# Tuning a helical minibinder against coproheme decarboxylase

The target is coproheme decarboxylase from Actinomycetota: MRPPRRGTCRRGRRSRHRSCGHGSGRGCASVTGVSTPHEPVMPSSGWGVAHLMLRAKPDEGTGLPIQAALRSFTEAAPHNQVRAFSVLGGRADFGLMLVAPDLHHLDVAVKGVTSGPVEVVYSYLSITEESEYRATEADERARLVELGEDDVDAKLAEWSERIAHYREMRVHPDLPVRKLLCFYPMSKRREGDDNWYALSFDERRALMMGHGTLGRKFAGRVTQLITGSTGLDDWEWGVTLFSDDLAALKEIVYEMRFDEVSTRFGEFGPFYVGLVMDPAEVLERVGLQ

The starting design is an 80-residue minibinder: SEEERLEELYRRFQRIFKKLYKRAKDGGISPKTFFSFVYKFEYLLEEYADLLDDGNDEDIEDLLEKMEKYLDDFEDEHGI

The site is mostly helical. The binder's first helix lies along target residues L207, G210, T213, L214 and K217. Its second crosses A206 and M209 and reaches a charged patch around D139, E140, R143 and R216. Every residue numbered above 100 belongs to the target, and the rest belong to the binder.

All structures and binding effects here are computational predictions, with no laboratory measurement behind them. Each trial modifies the incumbent, the best design up to that point.

## 1. E7Y and F13Q

Do E7Y and F13Q cost us anything in binding? Yes, predicted binding drops.

In the incumbent's first helix, E7 forms a salt bridge with target K217 and F13 rests against T213. The replacements remove a charge and an aromatic face, and either loss could matter. The variant cannot be placed reliably on the target, so its contacts are unknown. We keep the starting design.

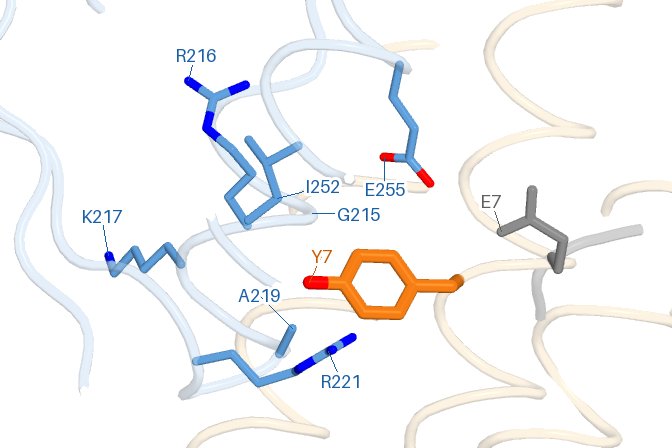
E7Y near target K217 and E255, with the old side chain in gray, the new one in orange and target residues in blue. These views use one predicted model apiece and draw its polar contacts as dashes; the text counts only contacts that most of the models share.

## 2. F17Y

True or false: the F17Y variant would outperform the incumbent. False, it is predicted to underperform.

F17 lies against target A206, L207, G210 and E260. Tyrosine adds only a hydroxyl, yet the binding pose becomes uncertain. This largely nonpolar spot may have little room for a polar tip. F17 stays.

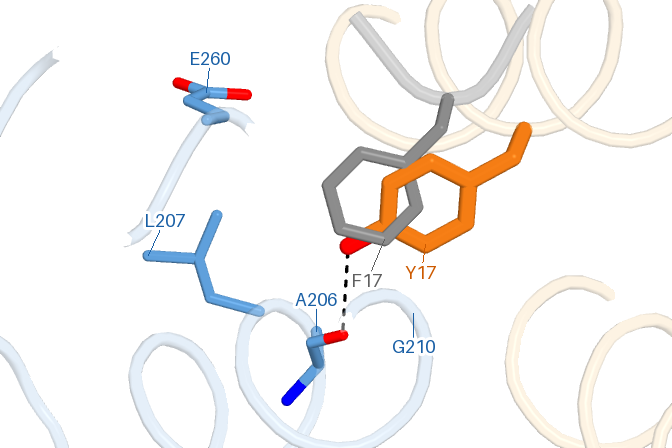
F17Y beside target A206, L207, G210 and E260.

## 3. F13W and E42D

What happens to binding when the binder carries F13W and E42D? It is predicted to deteriorate.

F13W puts a larger ring where phenylalanine meets target T213. E42D shortens a second-helix acid that touches M209 and T213 and pairs with R216. No dependable pose emerges to show which replacement causes the trouble, and the pair is dropped.

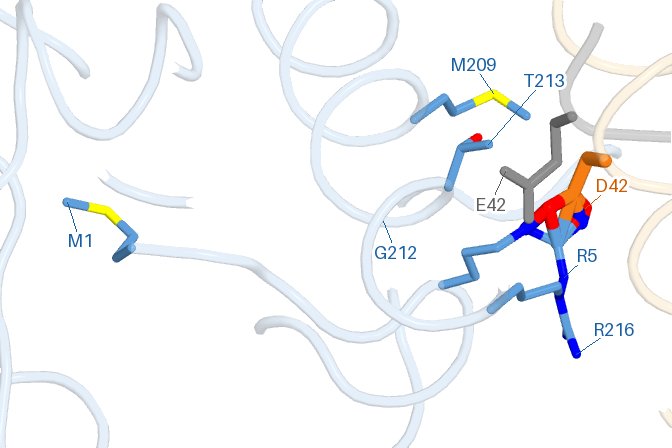
E42D near target M209, T213 and R216.

## 4. E42D

Does E42D alone cost us anything? No, it gains predicted binding.

Aspartate keeps the contacts with target M209 and T213 and the salt bridge to R216, so the contacts do not explain the gain. A shorter side chain may give up less flexibility on binding. The result also points to F13W as the likely problem in trial 3. This variant becomes the incumbent.

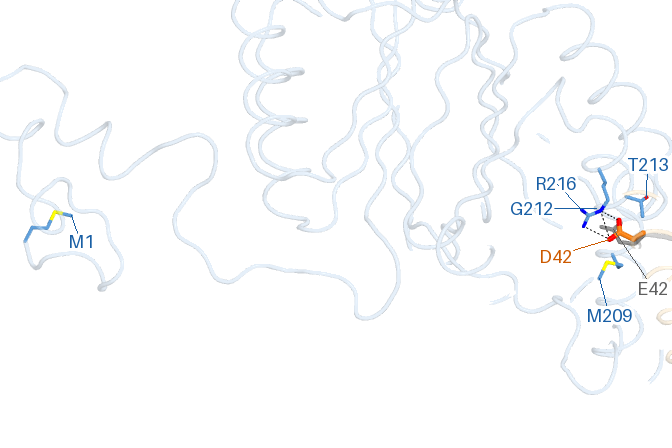
E42D with target M209, G212, T213 and R216.

## 5. Y10P and D42E

True or false: Y10P with D42E would beat the incumbent. False, its predicted binding is far worse.

Y10 lies along target T213, L214 and K217, hydrogen bonding to T213 and the L214 backbone. Proline removes that ring and, lacking a backbone NH, tends to disrupt helices. That plausibly explains why the model finds no convincing placement, although D42E also undoes the previous gain. Neither is kept.

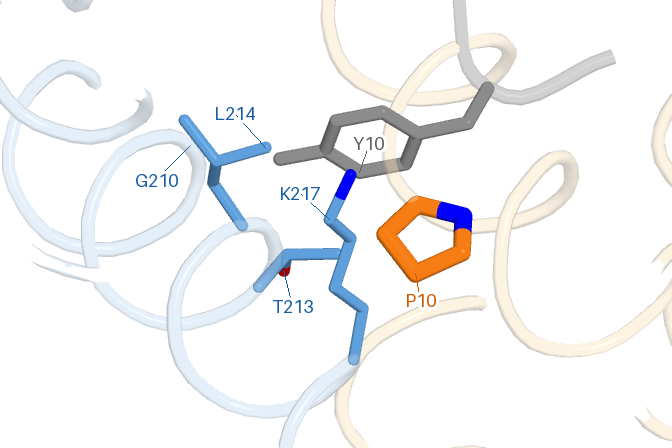
Y10P beside target G210, T213, L214 and K217.

## 6. S36M and Y43H

What happens with S36M and Y43H? Modelled binding improves.

Both sit on the second helix. S36 only grazes target E146, whereas the longer methionine reaches D139 and R143. Histidine keeps the tyrosine's contact with R143 and adds hydrogen bonds to E140 and R143, suiting a patch that offers both acceptors and donors. Either could contribute, and both go forward.

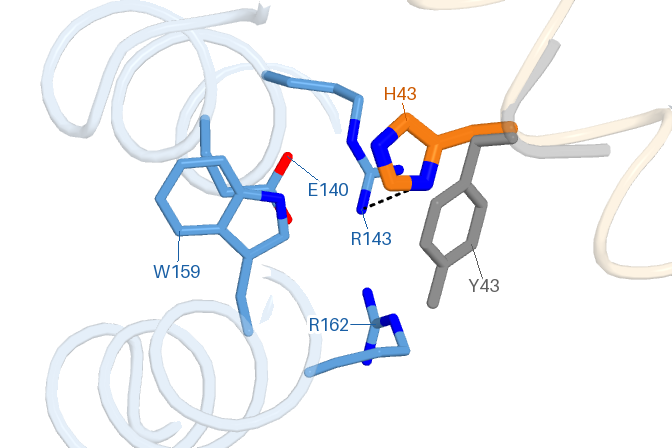
Y43H near target E140, R143, W159 and R162.

## 7. Y10F and Y39W

Is there a price for Y10F and Y39W? Yes, some predicted binding is lost.

F10 keeps the ring contacts but cannot make the hydrogen bonds to target T213 and L214. W39 still bonds to E140, but it touches W159 without the tyrosine's hydrogen bond, and both it and binder M36 lose contact with D139. Extra bulk at 39 may be unwelcome, though the two effects cannot be separated. The incumbent stands.

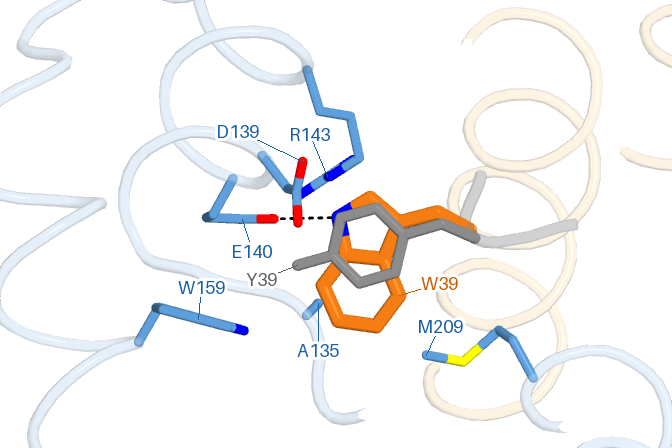
Y39W among target A135, D139, E140, R143, W159 and M209.

## 8. K32I and E46R

True or false: K32I with E46R would outperform the incumbent. False, the two are predicted to roughly tie.

I32 gives up the lysine's salt bridge with target D139 and only brushes D202. R46 swaps a salt bridge with R216 for a positive charge close to R162 and R216. That looks unfavorable, so these charge pairs may contribute little, perhaps because water screens them. Neither replacement is adopted.

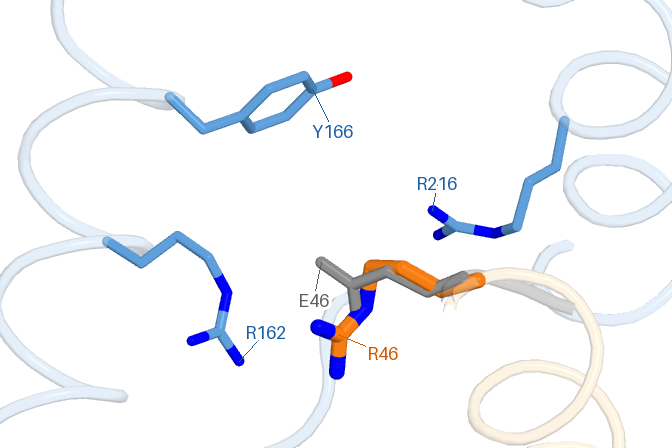
E46R near target R162, Y166 and R216.

## 9. Y10S and V38I

How does binding respond to Y10S and V38I? It is predicted to stay about level.

Serine loses the tyrosine's ring contacts and hydrogen bonds, leaving a faint touch on target K217. I38 extends from M209 to A206. Nearby contacts shift too, with binder D42 gaining a hydrogen bond to T213 and F35 leaving A206. Gains may offset losses, or Y10 may matter less than it appears to. The incumbent is unchanged.

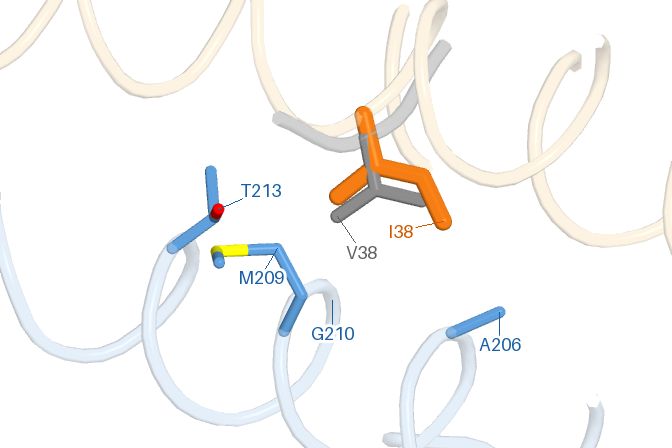
V38I beside target A206, M209, G210 and T213.

## 10. P31I and Y39L

Do P31I and Y39L cost us anything? No, computed binding improves.

I31, early in the second helix, touches target D202 and E203 just as proline does. L39 keeps A135, D139 and R143 but gives up M209 and the hydrogen bonds to E140 and W159. Meanwhile, binder Y21 gains a hydrogen bond to E203, and K40 settles against E146. The pair may let the helices seat better, and it joins the incumbent.

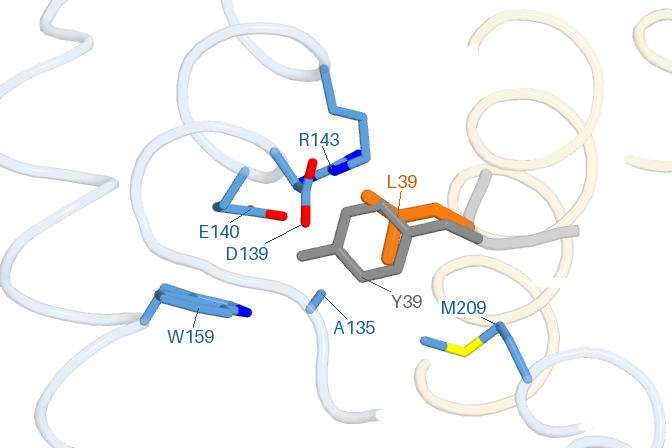
Y39L among target A135, D139, E140, R143, W159 and M209.

## 11. K18R

True or false: K18R would bind better than the incumbent. False, the prediction is about even.

K18, on the first helix, scarcely reaches target F258, while arginine hydrogen bonds to its backbone. Such a peripheral bond may merely replace one with water. K18 remains.

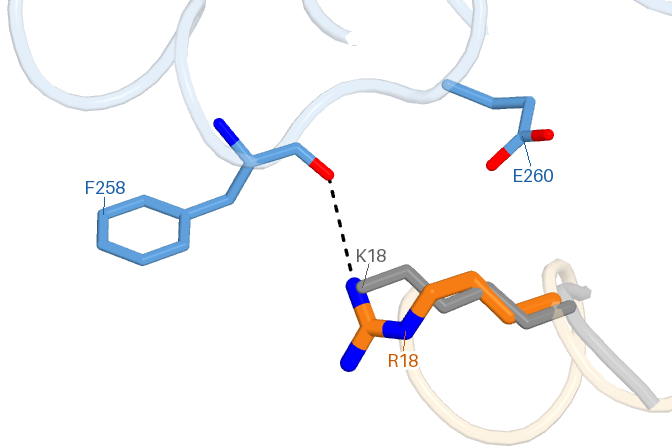
K18R near target F258 and E260.

## 12. I31T and L45Q

What happens when the binder carries I31T and L45Q? Predicted binding weakens.

T31 keeps target D202 but loses E203. Q45 retains the leucine's contacts with T213 and R216 and adds a hydrogen bond to the T213 backbone. However, the Y21 bond to E203 and the E46 salt bridge to R216 disappear. These positions may prefer nonpolar side chains, though neither is tested alone. Both replacements are discarded.

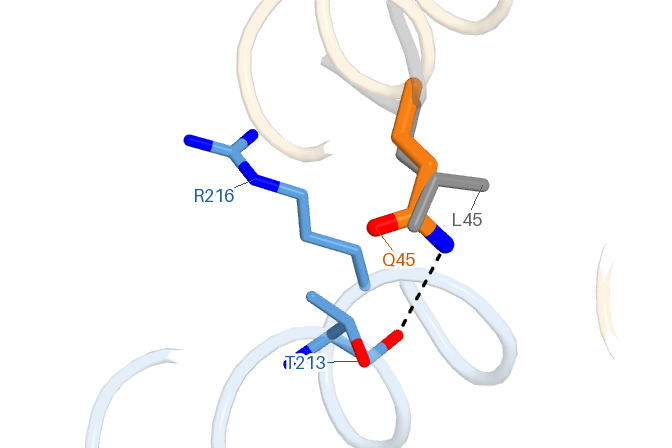
L45Q beside target T213 and R216.

## 13. E46A

Does E46A cost us any binding? Hardly any; predicted binding holds.

In the incumbent, E46 forms salt bridges with target R162 and R216 and a hydrogen bond with Y166. Alanine merely touches R216. Together with trial 8, this suggests that the polar network adds little net benefit. With no gain either, E46 stays.

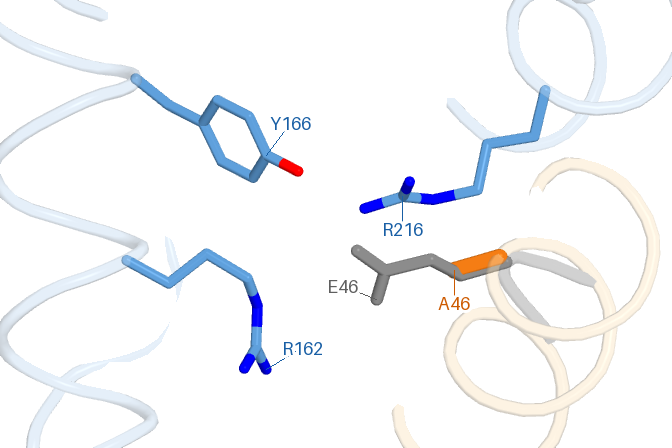
E46A near target R162, Y166 and R216.

## 14. Y21L and F35Y

True or false: Y21L with F35Y would outperform the incumbent. False, it is predicted to underperform by a wide margin.

L21 keeps target L207 and E260 but loses E203 and its hydrogen bond. Y35 bonds to the D202 backbone and still meets R205, A206 and M209, but it leaves A135 and D139. Binder L39 loses A135 too. The hydroxyl may pull the ring out of its seat, although the loss of Y21 could matter as much. We keep neither.

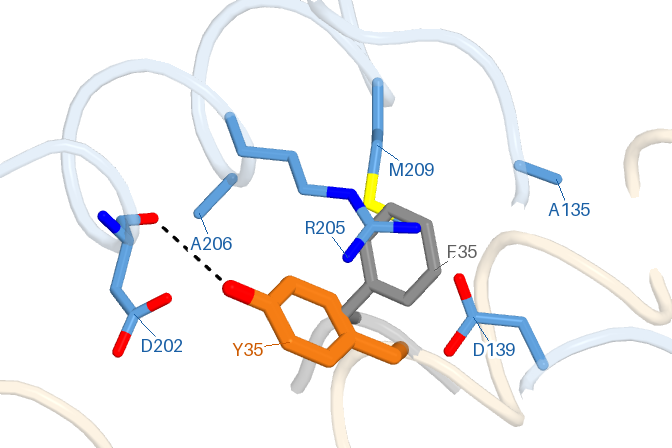
F35Y among target A135, D139, D202, R205, A206 and M209.

## 15. K40R and D42Q

What becomes of binding with K40R and D42Q? It is expected to deteriorate.

R40 preserves the salt bridge with target E146 and reaches L147. Neutral Q42 loses both the R216 salt bridge and the contact with T213. Binder E46 also loses its bonds to R162 and Y166, though trial 13 suggests those are dispensable. A poorer fit at 42 is plausible, but K40R may share the blame. The pair is set aside.

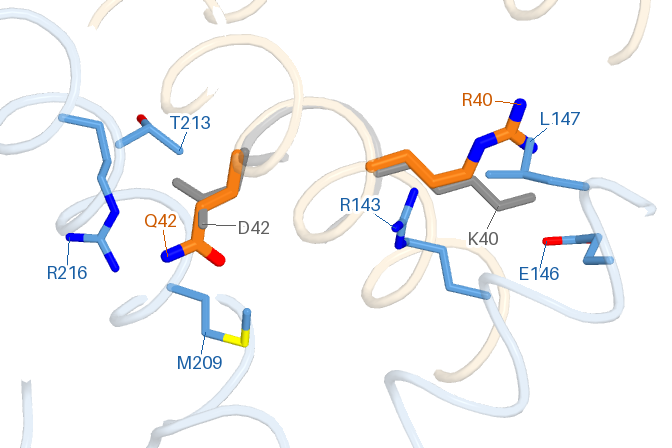
K40R and D42Q with target R143, E146, L147, M209, T213 and R216.

## 16. E7N and D42M

Do E7N and D42M carry a cost? No, modelled binding roughly holds.

N7 trades the salt bridge with target K217 for a hydrogen bond and removes a negative charge near E255. M42 loses the R216 salt bridge but lies against M209, G212, T213 and R216. Close packing may substitute for charge here, and unlike glutamine, methionine keeps T213. The incumbent stays.

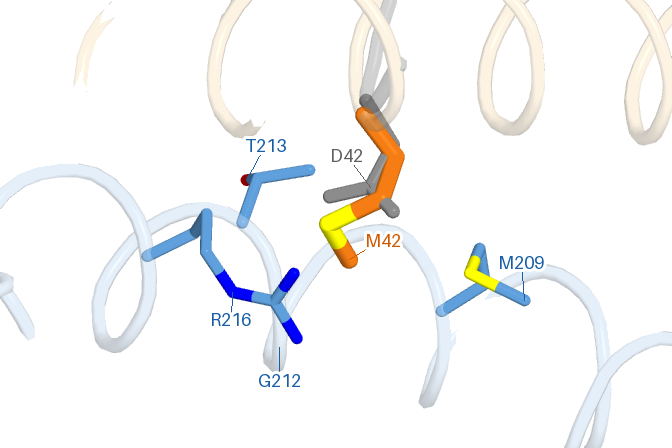
D42M against target M209, G212, T213 and R216.

## 17. H43Y

True or false: H43Y would improve on the incumbent. False, it is predicted to bind less well.

Tyrosine still touches target R143 but loses the histidine's hydrogen bonds to E140 and R143, and binder L39 slips away from A135. This reversal isolates one half of trial 6 and supports a real contribution from histidine in the model. H43 is retained.

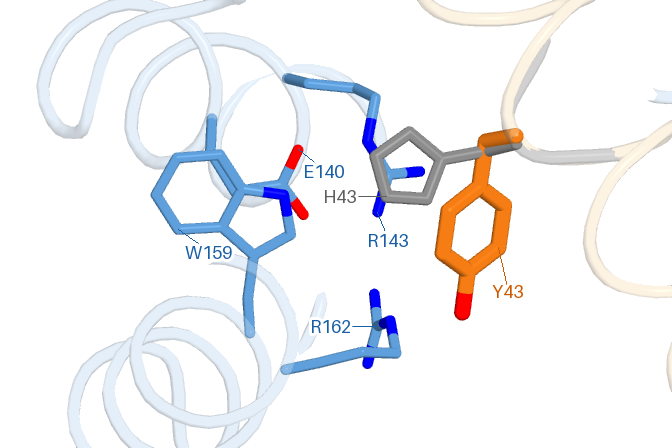
H43Y near target E140, R143, W159 and R162.

## What this target wants

The best design comes from trial 10 and carries P31I, S36M, Y39L, E42D and Y43H: SEEERLEELYRRFQRIFKKLYKRAKDGGISIKTFFMFVLKFDHLLEEYADLLDDGNDEDIEDLLEKMEKYLDDFEDEHGI

Its modelled interface is confident, and its predicted binding is far better than the starting design's.

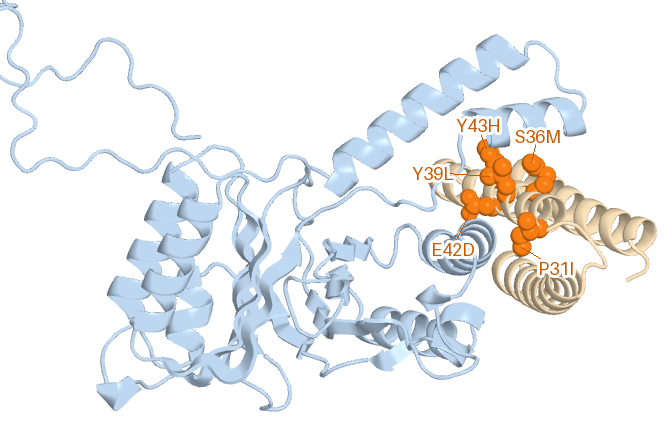
The final complex, with the target in pale blue, the binder in pale orange and side chains that differ from the start as orange spheres.

The predictions favor a largely nonpolar center, with binder F13 on target T213, F17 on L207 and G210, and F35 on A206 and M209. Y21 adds a hydrogen bond to E203. I31, M36, L39 and L45 supply aliphatic contacts around these rings. Apart from F17, the evidence for these positions comes from paired replacements.

The clearest polar preferences are histidine at 43, bonding to E140 and R143, and aspartate over glutamate at 42, facing R216. Methionine also appears tolerated at 42. Positions 18 and 46 are permissive, so extra polar contacts there bring little predicted benefit.

The predictions argue against tyrosine at 17 or 43, and probably against tryptophan at 13 and proline at 10. They also disfavor combining Y21L with F35Y, and making both 31 and 45 polar.